# Fitting a nanobody to a helical site on a DUF1476 protein

A lone tyrosine stands among the mostly charged and polar side chains of a largely helical site on the DUF1476 domain-containing protein from Magnetospirillum. That protein is our target, and the binder is a nanobody (VHH) of 118 residues.

Target sequence: MLFDRKRKSGDGDGEAALEPHLKSQRNRMAGMWAAELLGLIGQAAHDYAHDVVHSHESSHDDDEPVIRRLAHDLKGKVSAHEVREKLAHLLHEARRQLKHQAKDPE

Starting nanobody: EVQLVESGGGLVQPGGSLRLSCAASGFGIKYFGMSWVRQAPGKGLEWIGRIDYEGDTDYNPSLKSLVTISRDNSKNTLYLQMNSLRAEDTATYYCARNLGDTYRMSYWGQGTTVTVSS

Folding the sequences together gives this model.
């Protein structure tokens, strides 16, 4: 079995089927992570995370706008390098969560 | 809950200057883009300008020489400085919070009215 043949076995859990939502989910998770470091809670944290998701609306393939925003807002708490590392980690976590949710994980 | 309350409007003579304030609550303005918009009587909305989360501004080209947007993050307050006011600047002035890096508005204030008249 080739791991890249998933276009034809698609039930919504393949890489291609998840990709439109993947960066949005990652960015929401990054926004919530950043909100926690900023001391935002409840609706304020969700408002912040929602706004972070729109940080790169004009450039869907470029992560630099979201990295720049988070590094700016978290200045003195984490470096831009740490933000990049966090986004890479959260991308893997977002992919895992979307796959499990799409499969109705009982 | 998000609230935006504008103040500083009133009657001003042609050629005068005025500074409007927008007090924000329920969120920190330092993390969001903020805009000023105006509506002259019987007219549509006209975007004046925006200040982004980094503090960088951009303006409607037709108003750029007459207005300055600033903020004081410690007071959670947005400002609009207007100079060389003319009768056509008579309008209700609104502050609004942008959605992300877009020019769309997610929340609006109730407005403050500026009347430029001799």
């Amino acid at each position: 079995m080739l791991f890249d043949r998933k276009r034809k076995s698609g039930d919504g859990d393949g890489e291609a089927a998840l990709e439109p939502h993947l960066k949005s989910q990652r960015n929401r998770m990054a926004g919530m992570w950043a909100a926690e470091l900023l001391g935002l809670i409840g609706q304020a944290a969700h408002d912040y995370a929602h706004d972070v998701v729109h940080s790169h609306e004009s450039s869907h393939d470029d992560d630099e706008p979201v990295i720049r925003r988070l590094a700016h807002d978290l200045k003195g708490k984490v470096s831009a390098h740490e933000v990049r590392e966090k986004l890479a980690h959260l991308l893997h976590e977002a992919r895992r969560q979307l796959k499990h949710q799409a499969k109705d994980p009982e | 809950e998000v609230q935006l309350v504008e103040s500083g409007g009133g009657l001003v003579q042609p050629g005068g200057s005025l500074r409007l304030s927008c007090a924000a609550s329920g969120f920190g303005i330092k993390y969001f883009g903020m805009s000023w918009v105006r509506q002259a009587p019987g007219k549509g909305l006209e975007w004046i300008g925006r200040i982004d989360y980094e503090g960088d501004t951009d303006y409607n080209p037709s108003l750029k020489s007459l207005v300055t947007i600033s903020r004081d993050n410690s007071k959670n307050t947005l400002y609009l400085q207007m100079n060389s006011l003319r009768a056509e600047d008579t309008a209700t002035y609104y502050c609004a919070r942008n959605l992300g890096d877009t020019y769309r508005m997610s929340y609006w204030g109730q407005g403050t009215t500026v009347t430029v008249s001799s």

Residues are numbered sequentially along each chain, with no antibody numbering scheme. Every structure here is a computed prediction, and every outcome is calculated from the modelled interface rather than measured.

At the start, all three binding loops reach the target. In CDR1, binder Y31 rests against that tyrosine, target Y48, along with L38 and D73, while binder F32 touches target D51. In CDR2, binder Y53 meets target R69 and H72, and binder E54 also lies against H72. In CDR3, binder R97, L99, G100, D101 and R104 contact target D47, H54, D51, S55 and E57, respectively.

Each step makes one change to the template, meaning the best nanobody so far.

## Step 1: D101->N

Problem: What happens when an aspartate in CDR3 becomes its neutral amide?

Solution: D101->N ranks far worse and is set aside. Binder D101 lies against target S55, whereas the variant cannot be placed reliably. The two side chains are nearly the same shape, which suggests that the carboxylate's charge or hydrogen bonding matters.

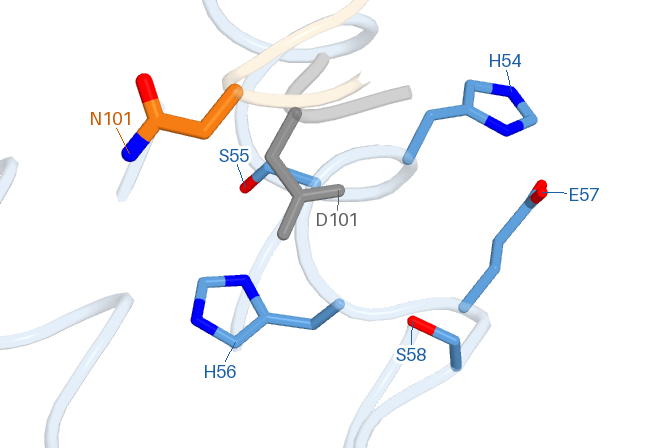
D101->N beside target residues H54 to S58, with the old side chain gray, the new one orange and the target's residues blue. Throughout, dashed lines are the polar contacts of just the one model drawn; a bond that most other predictions lack is treated as absent in the text.

## Step 2: G28->L

Problem: How does the design respond to leucine in place of a CDR1 glycine?

Solution: Predicted affinity rises, and G28->L enters the template. Neither residue makes a lasting contact with the target, so contacts do not explain the gain. Leucine allows fewer backbone conformations than glycine and may steady the loop.

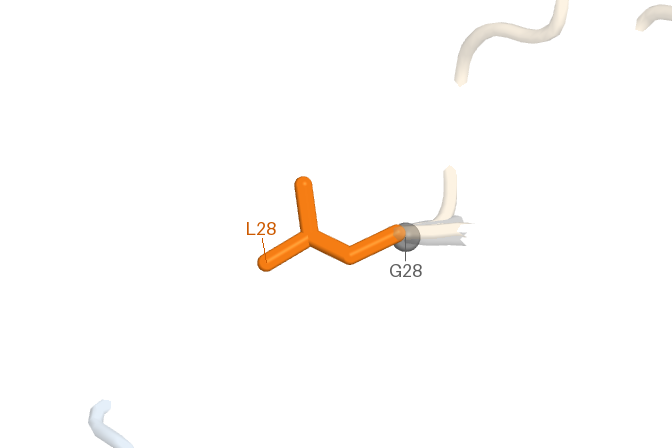
G28->L, with no target residue near enough to be drawn.

## Step 3: Y53->L

Problem: What follows from exchanging the CDR2 tyrosine for an aliphatic side chain?

Solution: Y53->L is predicted to weaken binding greatly, so tyrosine stays. Its ring lies against target R69 and H72, while the leucine variant has no dependable binding position. Arginine and histidine both have flat groups, which probably suit a ring better than a branched chain.

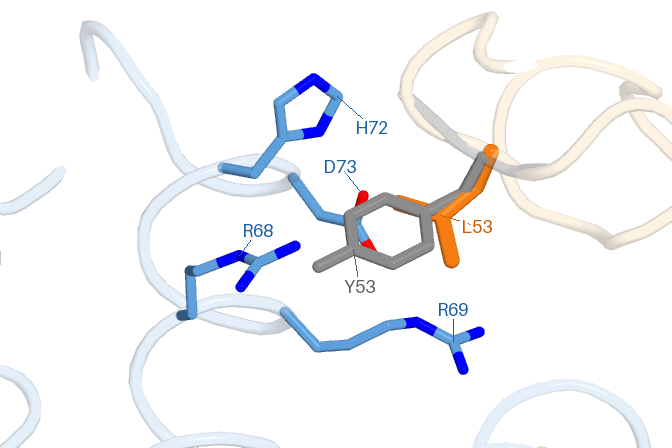
Y53->L laid onto the template's pose, near target R68, R69, H72 and D73.

## Step 4: L99->N

Problem: How does a polar residue of similar size compare with leucine in CDR3?

Solution: With L99->N, predicted affinity is far lower, and the template stands. Binder L99 presses against target H54, but with asparagine the placement of the nanobody becomes uncertain. Leucine likely offers the histidine ring a nonpolar surface that an amide cannot supply.

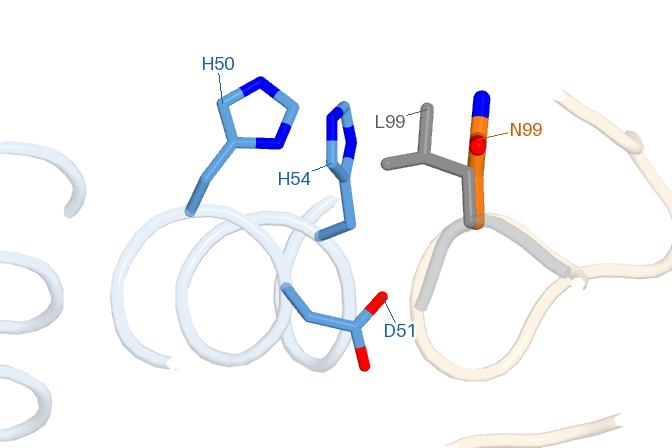
L99->N with target H50, D51 and H54.

## Step 5: E54->D

Problem: What does shortening an acidic CDR2 side chain by one carbon do?

Solution: E54->D is predicted to be helpful and is carried forward. In the current template, binder E54 forms a salt bridge with target R68 and touches H72. Aspartate keeps only the H72 contact, so the contacts alone do not account for the gain. Perhaps the shorter chain costs less to hold still, and the bridge is worth little.

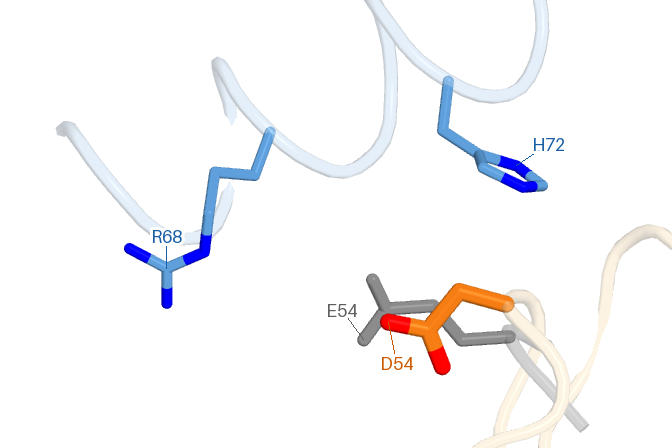
E54->D next to target R68 and H72.

## Step 6: D101->H

Problem: How does a histidine ring fare in place of the CDR3 aspartate?

Solution: Predicted affinity falls with D101->H, and the change is dropped. Aspartate sits against target S55, while histidine only grazes target H54. This fits a preference for a small acid beside the serine.

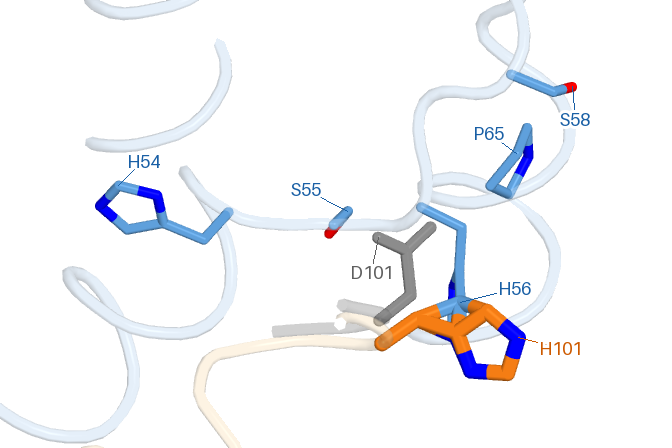
D101->H among target H54, S55, H56, S58 and P65.

## Step 7: K30->Q

Problem: What is the effect of trading a CDR1 lysine for neutral glutamine?

Solution: K30->Q is predicted to strengthen binding and joins the template. Position 30 has no consistent target contact before or after, but nearby binder F32 now reaches target D47. The benefit may be indirect, arising from a small shift in how the loop sits.

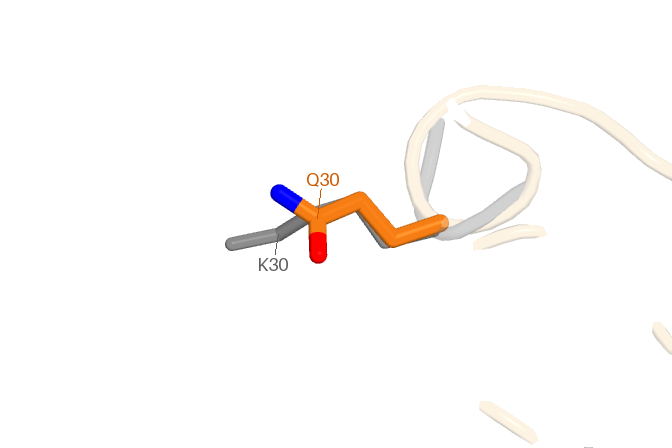
K30->Q, with no target residue within drawing distance.

## Step 8: Y53->F

Problem: What happens if the CDR2 tyrosine keeps its ring but has no hydroxyl?

Solution: Y53->F ranks worse and is not kept. Phenylalanine still meets target R69 and H72, and binder R104 even gains a salt bridge to target E57 relative to the template. These contacts leave the decline unexplained, though the hydroxyl may suit such polar surroundings.

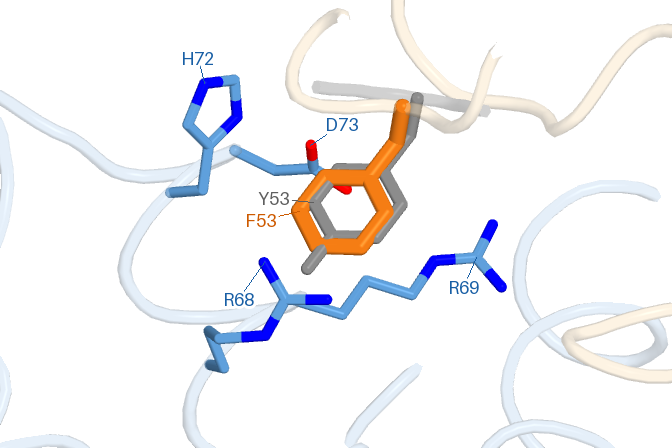
Y53->F alongside target R68, R69, H72 and D73.

## Step 9: Y31->F

Problem: How does the same exchange play out at the CDR1 tyrosine?

Solution: Y31->F is predicted to be harmless, but it brings no gain and the template keeps tyrosine. Both rings nestle against target L38, Y48 and D73, and the binder backbone hydrogen-bonds to target R69 either way. Binder D101 loses a hydrogen bond to target S58 at no evident net cost. The hydroxyl at position 31 appears dispensable.

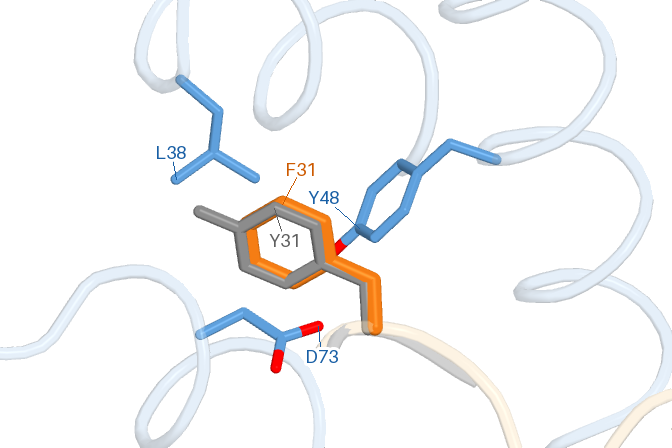
Y31->F with target L38, Y48 and D73.

## Step 10: Y31->L

Problem: What if position 31 is hydrophobic without being aromatic?

Solution: Predicted affinity is about the same with Y31->L, and the template is unchanged. Leucine reaches target L38, Y48 and D73 as tyrosine does, and the backbone bond to target R69 persists. This patch seems to accept a well-fitting nonpolar group with or without a ring.

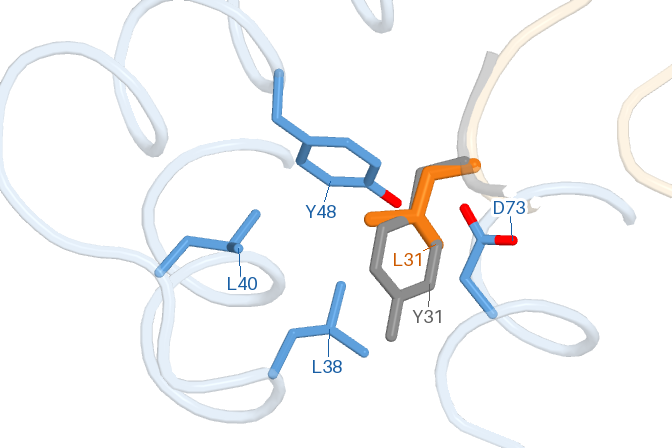
Y31->L amid target L38, L40, Y48 and D73.

## Step 11: Y53->W

Problem: How does a larger aromatic side chain do in CDR2?

Solution: Y53->W is predicted to be very harmful and is discarded. Tryptophan touches target R69 and H72 just as tyrosine does, so the partners give no explanation. Its double ring may fit them awkwardly, and it lacks tyrosine's hydroxyl.

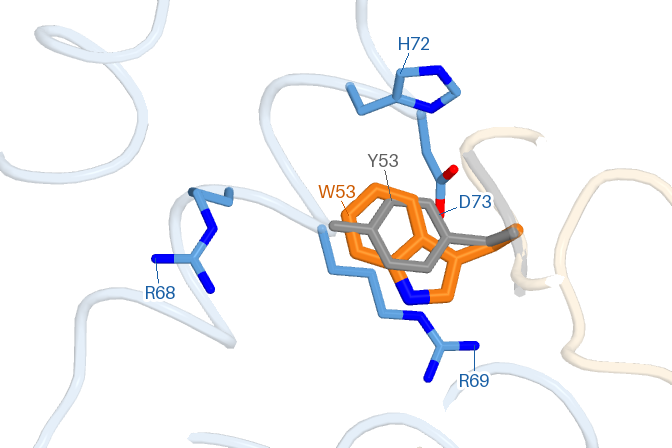
Y53->W beside target R68, R69, H72 and D73.

## Step 12: R97->V

Problem: What comes of replacing the arginine at the base of CDR3 with valine?

Solution: Predicted affinity falls steeply with R97->V, so arginine remains. Binder R97 forms a salt bridge with target D47, and the valine variant yields no trustworthy model of the complex. Valine has neither the reach nor the positive charge that this pairing presumably needs.

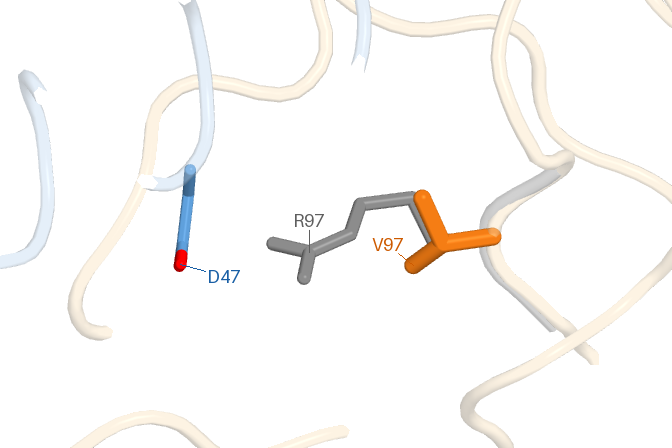
R97->V superimposed on the template's pose, with target D47.

## Step 13: L99->N

Problem: How does asparagine at position 99 fare now that the template also carries K30->Q/E54->D?

Solution: L99->N again ranks far worse, and leucine is retained. As before, a defined contact with target H54 gives way to an uncertain pose. Seeing this in two backgrounds supports the inference that the histidine favors a nonpolar partner.

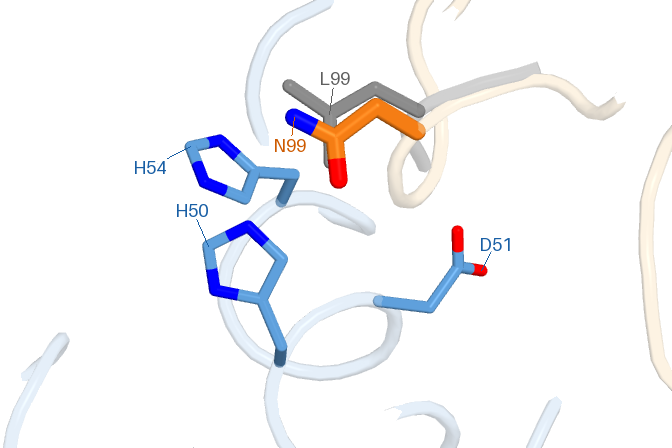
L99->N laid onto the template's pose, near target H50, D51 and H54.

## Step 14: D101->Y

Problem: What does the longer reach of tyrosine do at position 101?

Solution: D101->Y is predicted to weaken binding and is left behind. In this template, binder D101 touches target S55, hydrogen-bonds to S58 and shares a backbone-to-backbone hydrogen bond with H54. Tyrosine keeps S55 and stretches to target P65 and R69, hydrogen-bonding to the P65 backbone, but loses both earlier bonds. The new contacts apparently do not repay the loss of the aspartate.

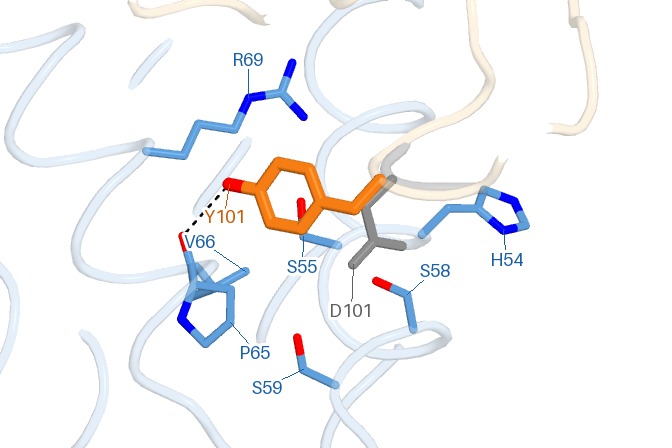
D101->Y with target H54, S55, S58, S59, P65, V66 and R69.

## Step 15: Y31->E

Problem: How does the design take a negative charge at position 31?

Solution: Predicted affinity is much lower for Y31->E, which is not adopted. Tyrosine fits against target L38, Y48 and D73, whereas the glutamate variant finds no convincing position. A carboxylate would probably have to shed water beside the leucine and tyrosine while being repelled by the aspartate.

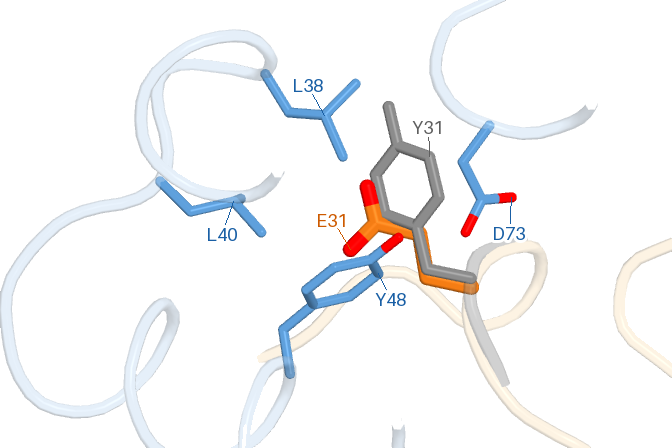
Y31->E overlaid on the template's pose, among target L38, L40, Y48 and D73.

## Step 16: R97->L

Problem: What does leucine, one carbon longer than valine, do at position 97?

Solution: R97->L ranks far worse than the template, which keeps its arginine. Leucine cannot form the salt bridge to target D47, and the modelled complex is unreliable. Two nonpolar replacements now point to the value of a long, positive side chain, though they do not separate length from charge.

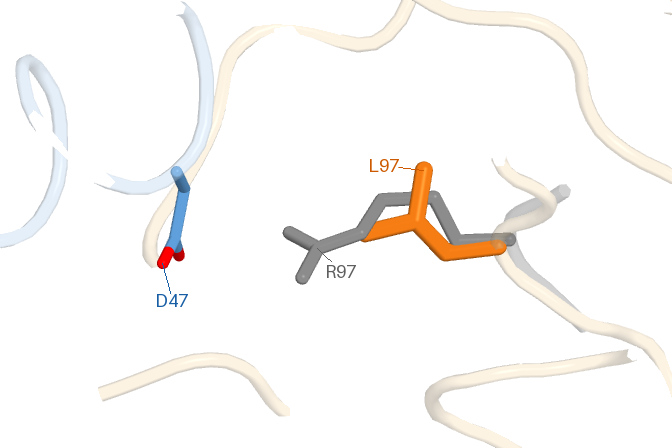
R97->L placed on the template's pose, with target D47.

## Step 17: Y31->I

Problem: How does isoleucine, an isomer of leucine, perform at position 31?

Solution: Y31->I is predicted to weaken binding sharply, so tyrosine stays. Isoleucine holds on to target Y48 and D73 and the backbone bond to R69, but misses L38. Binder F32 also loses touch with target D47. Since leucine is tolerated, shape is the likely cause: isoleucine branches right beside the backbone, while leucine, phenylalanine and tyrosine branch one carbon farther out.

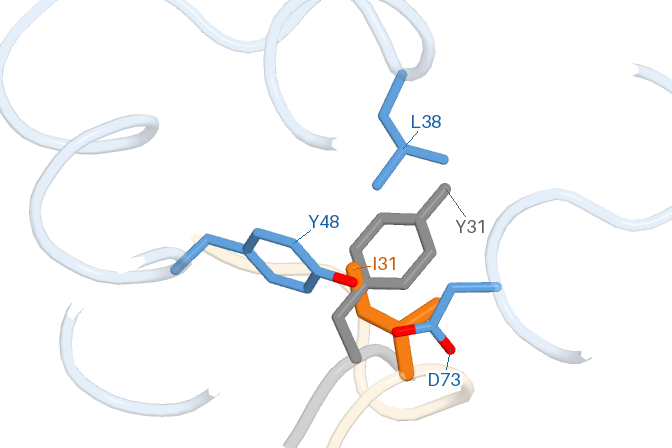
Y31->I near target L38, Y48 and D73.

## Step 18: L99->G

Problem: What happens when position 99 has no side chain?

Solution: L99->G is predicted to be strongly harmful and is rejected. Leucine covers target H54, and without it the nanobody has no well-defined placement. Glycine may loosen CDR3, but what it shares with asparagine is the lack of a sizeable nonpolar surface.

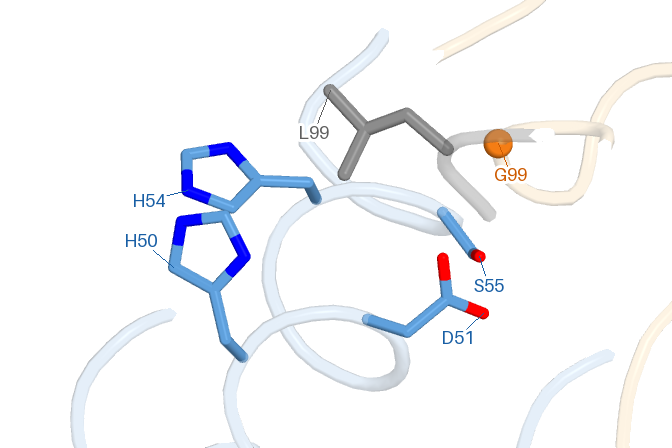
L99->G beside target H50, D51, H54 and S55.

## Step 19: Y53->K

Problem: How does a flexible, positive side chain compare with the CDR2 tyrosine?

Solution: Predicted affinity falls a long way with Y53->K, and the template holds. Tyrosine leans on target R69 and H72, while the lysine variant cannot be positioned with any certainty. Lysine offers no flat face, and target R68 and R69 may repel it.

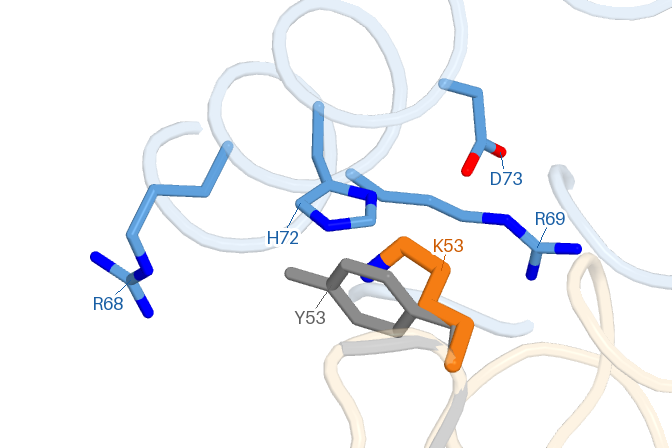
Y53->K laid onto the template's pose, next to target R68, R69, H72 and D73.

## The resulting design

The best design overall is G28->L/K30->Q/E54->D. It ranks far better than the start, and its interface is predicted with confidence.

Final nanobody: EVQLVESGGGLVQPGGSLRLSCAASGFLIQYFGMSWVRQAPGKGLEWIGRIDYDGDTDYNPSLKSLVTISRDNSKNTLYLQMNSLRAEDTATYYCARNLGDTYRMSYWGQGTTVTVSS

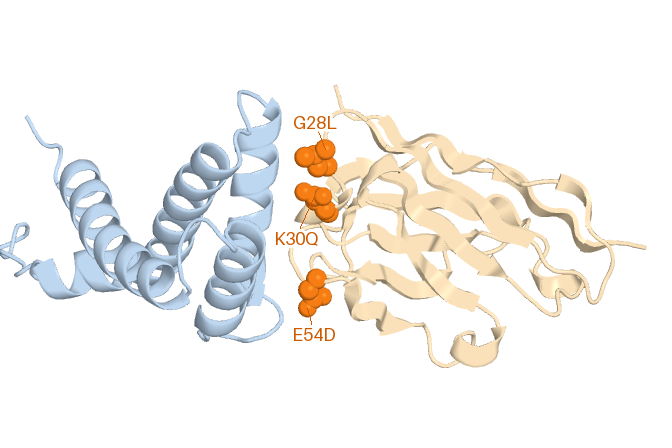
The whole final complex, with the target pale blue, the binder pale orange and the side chains of G28->L/K30->Q/E54->D as orange spheres.

## What this target wants from a binder

In CDR3, the predictions favor arginine at 97 to pair with target D47, leucine at 99 to cover target H54, and aspartate at 101 to engage target H54, S55 and S58. Binder G100 bonds to target D51 through its backbone and binder T102 touches target E57, though neither position is varied here.

In CDR2, they favor tyrosine at 53 against target R69 and H72, with even phenylalanine falling short. At 54, aspartate is preferred to glutamate beside target H72.

In CDR1, they favor tyrosine, phenylalanine or leucine at 31, each able to span target L38, Y48 and D73. Binder F32, also unvaried, lies against target D47, Y48 and D51. Leucine at 28 and glutamine at 30 raise predicted affinity without lasting contacts of their own, so loop positions beside the interface deserve attention too.

The predictions argue against glutamate or isoleucine at 31, aliphatic, positive or oversized residues at 53, nonpolar residues at 97, asparagine or glycine at 99, and giving up the acid at 101.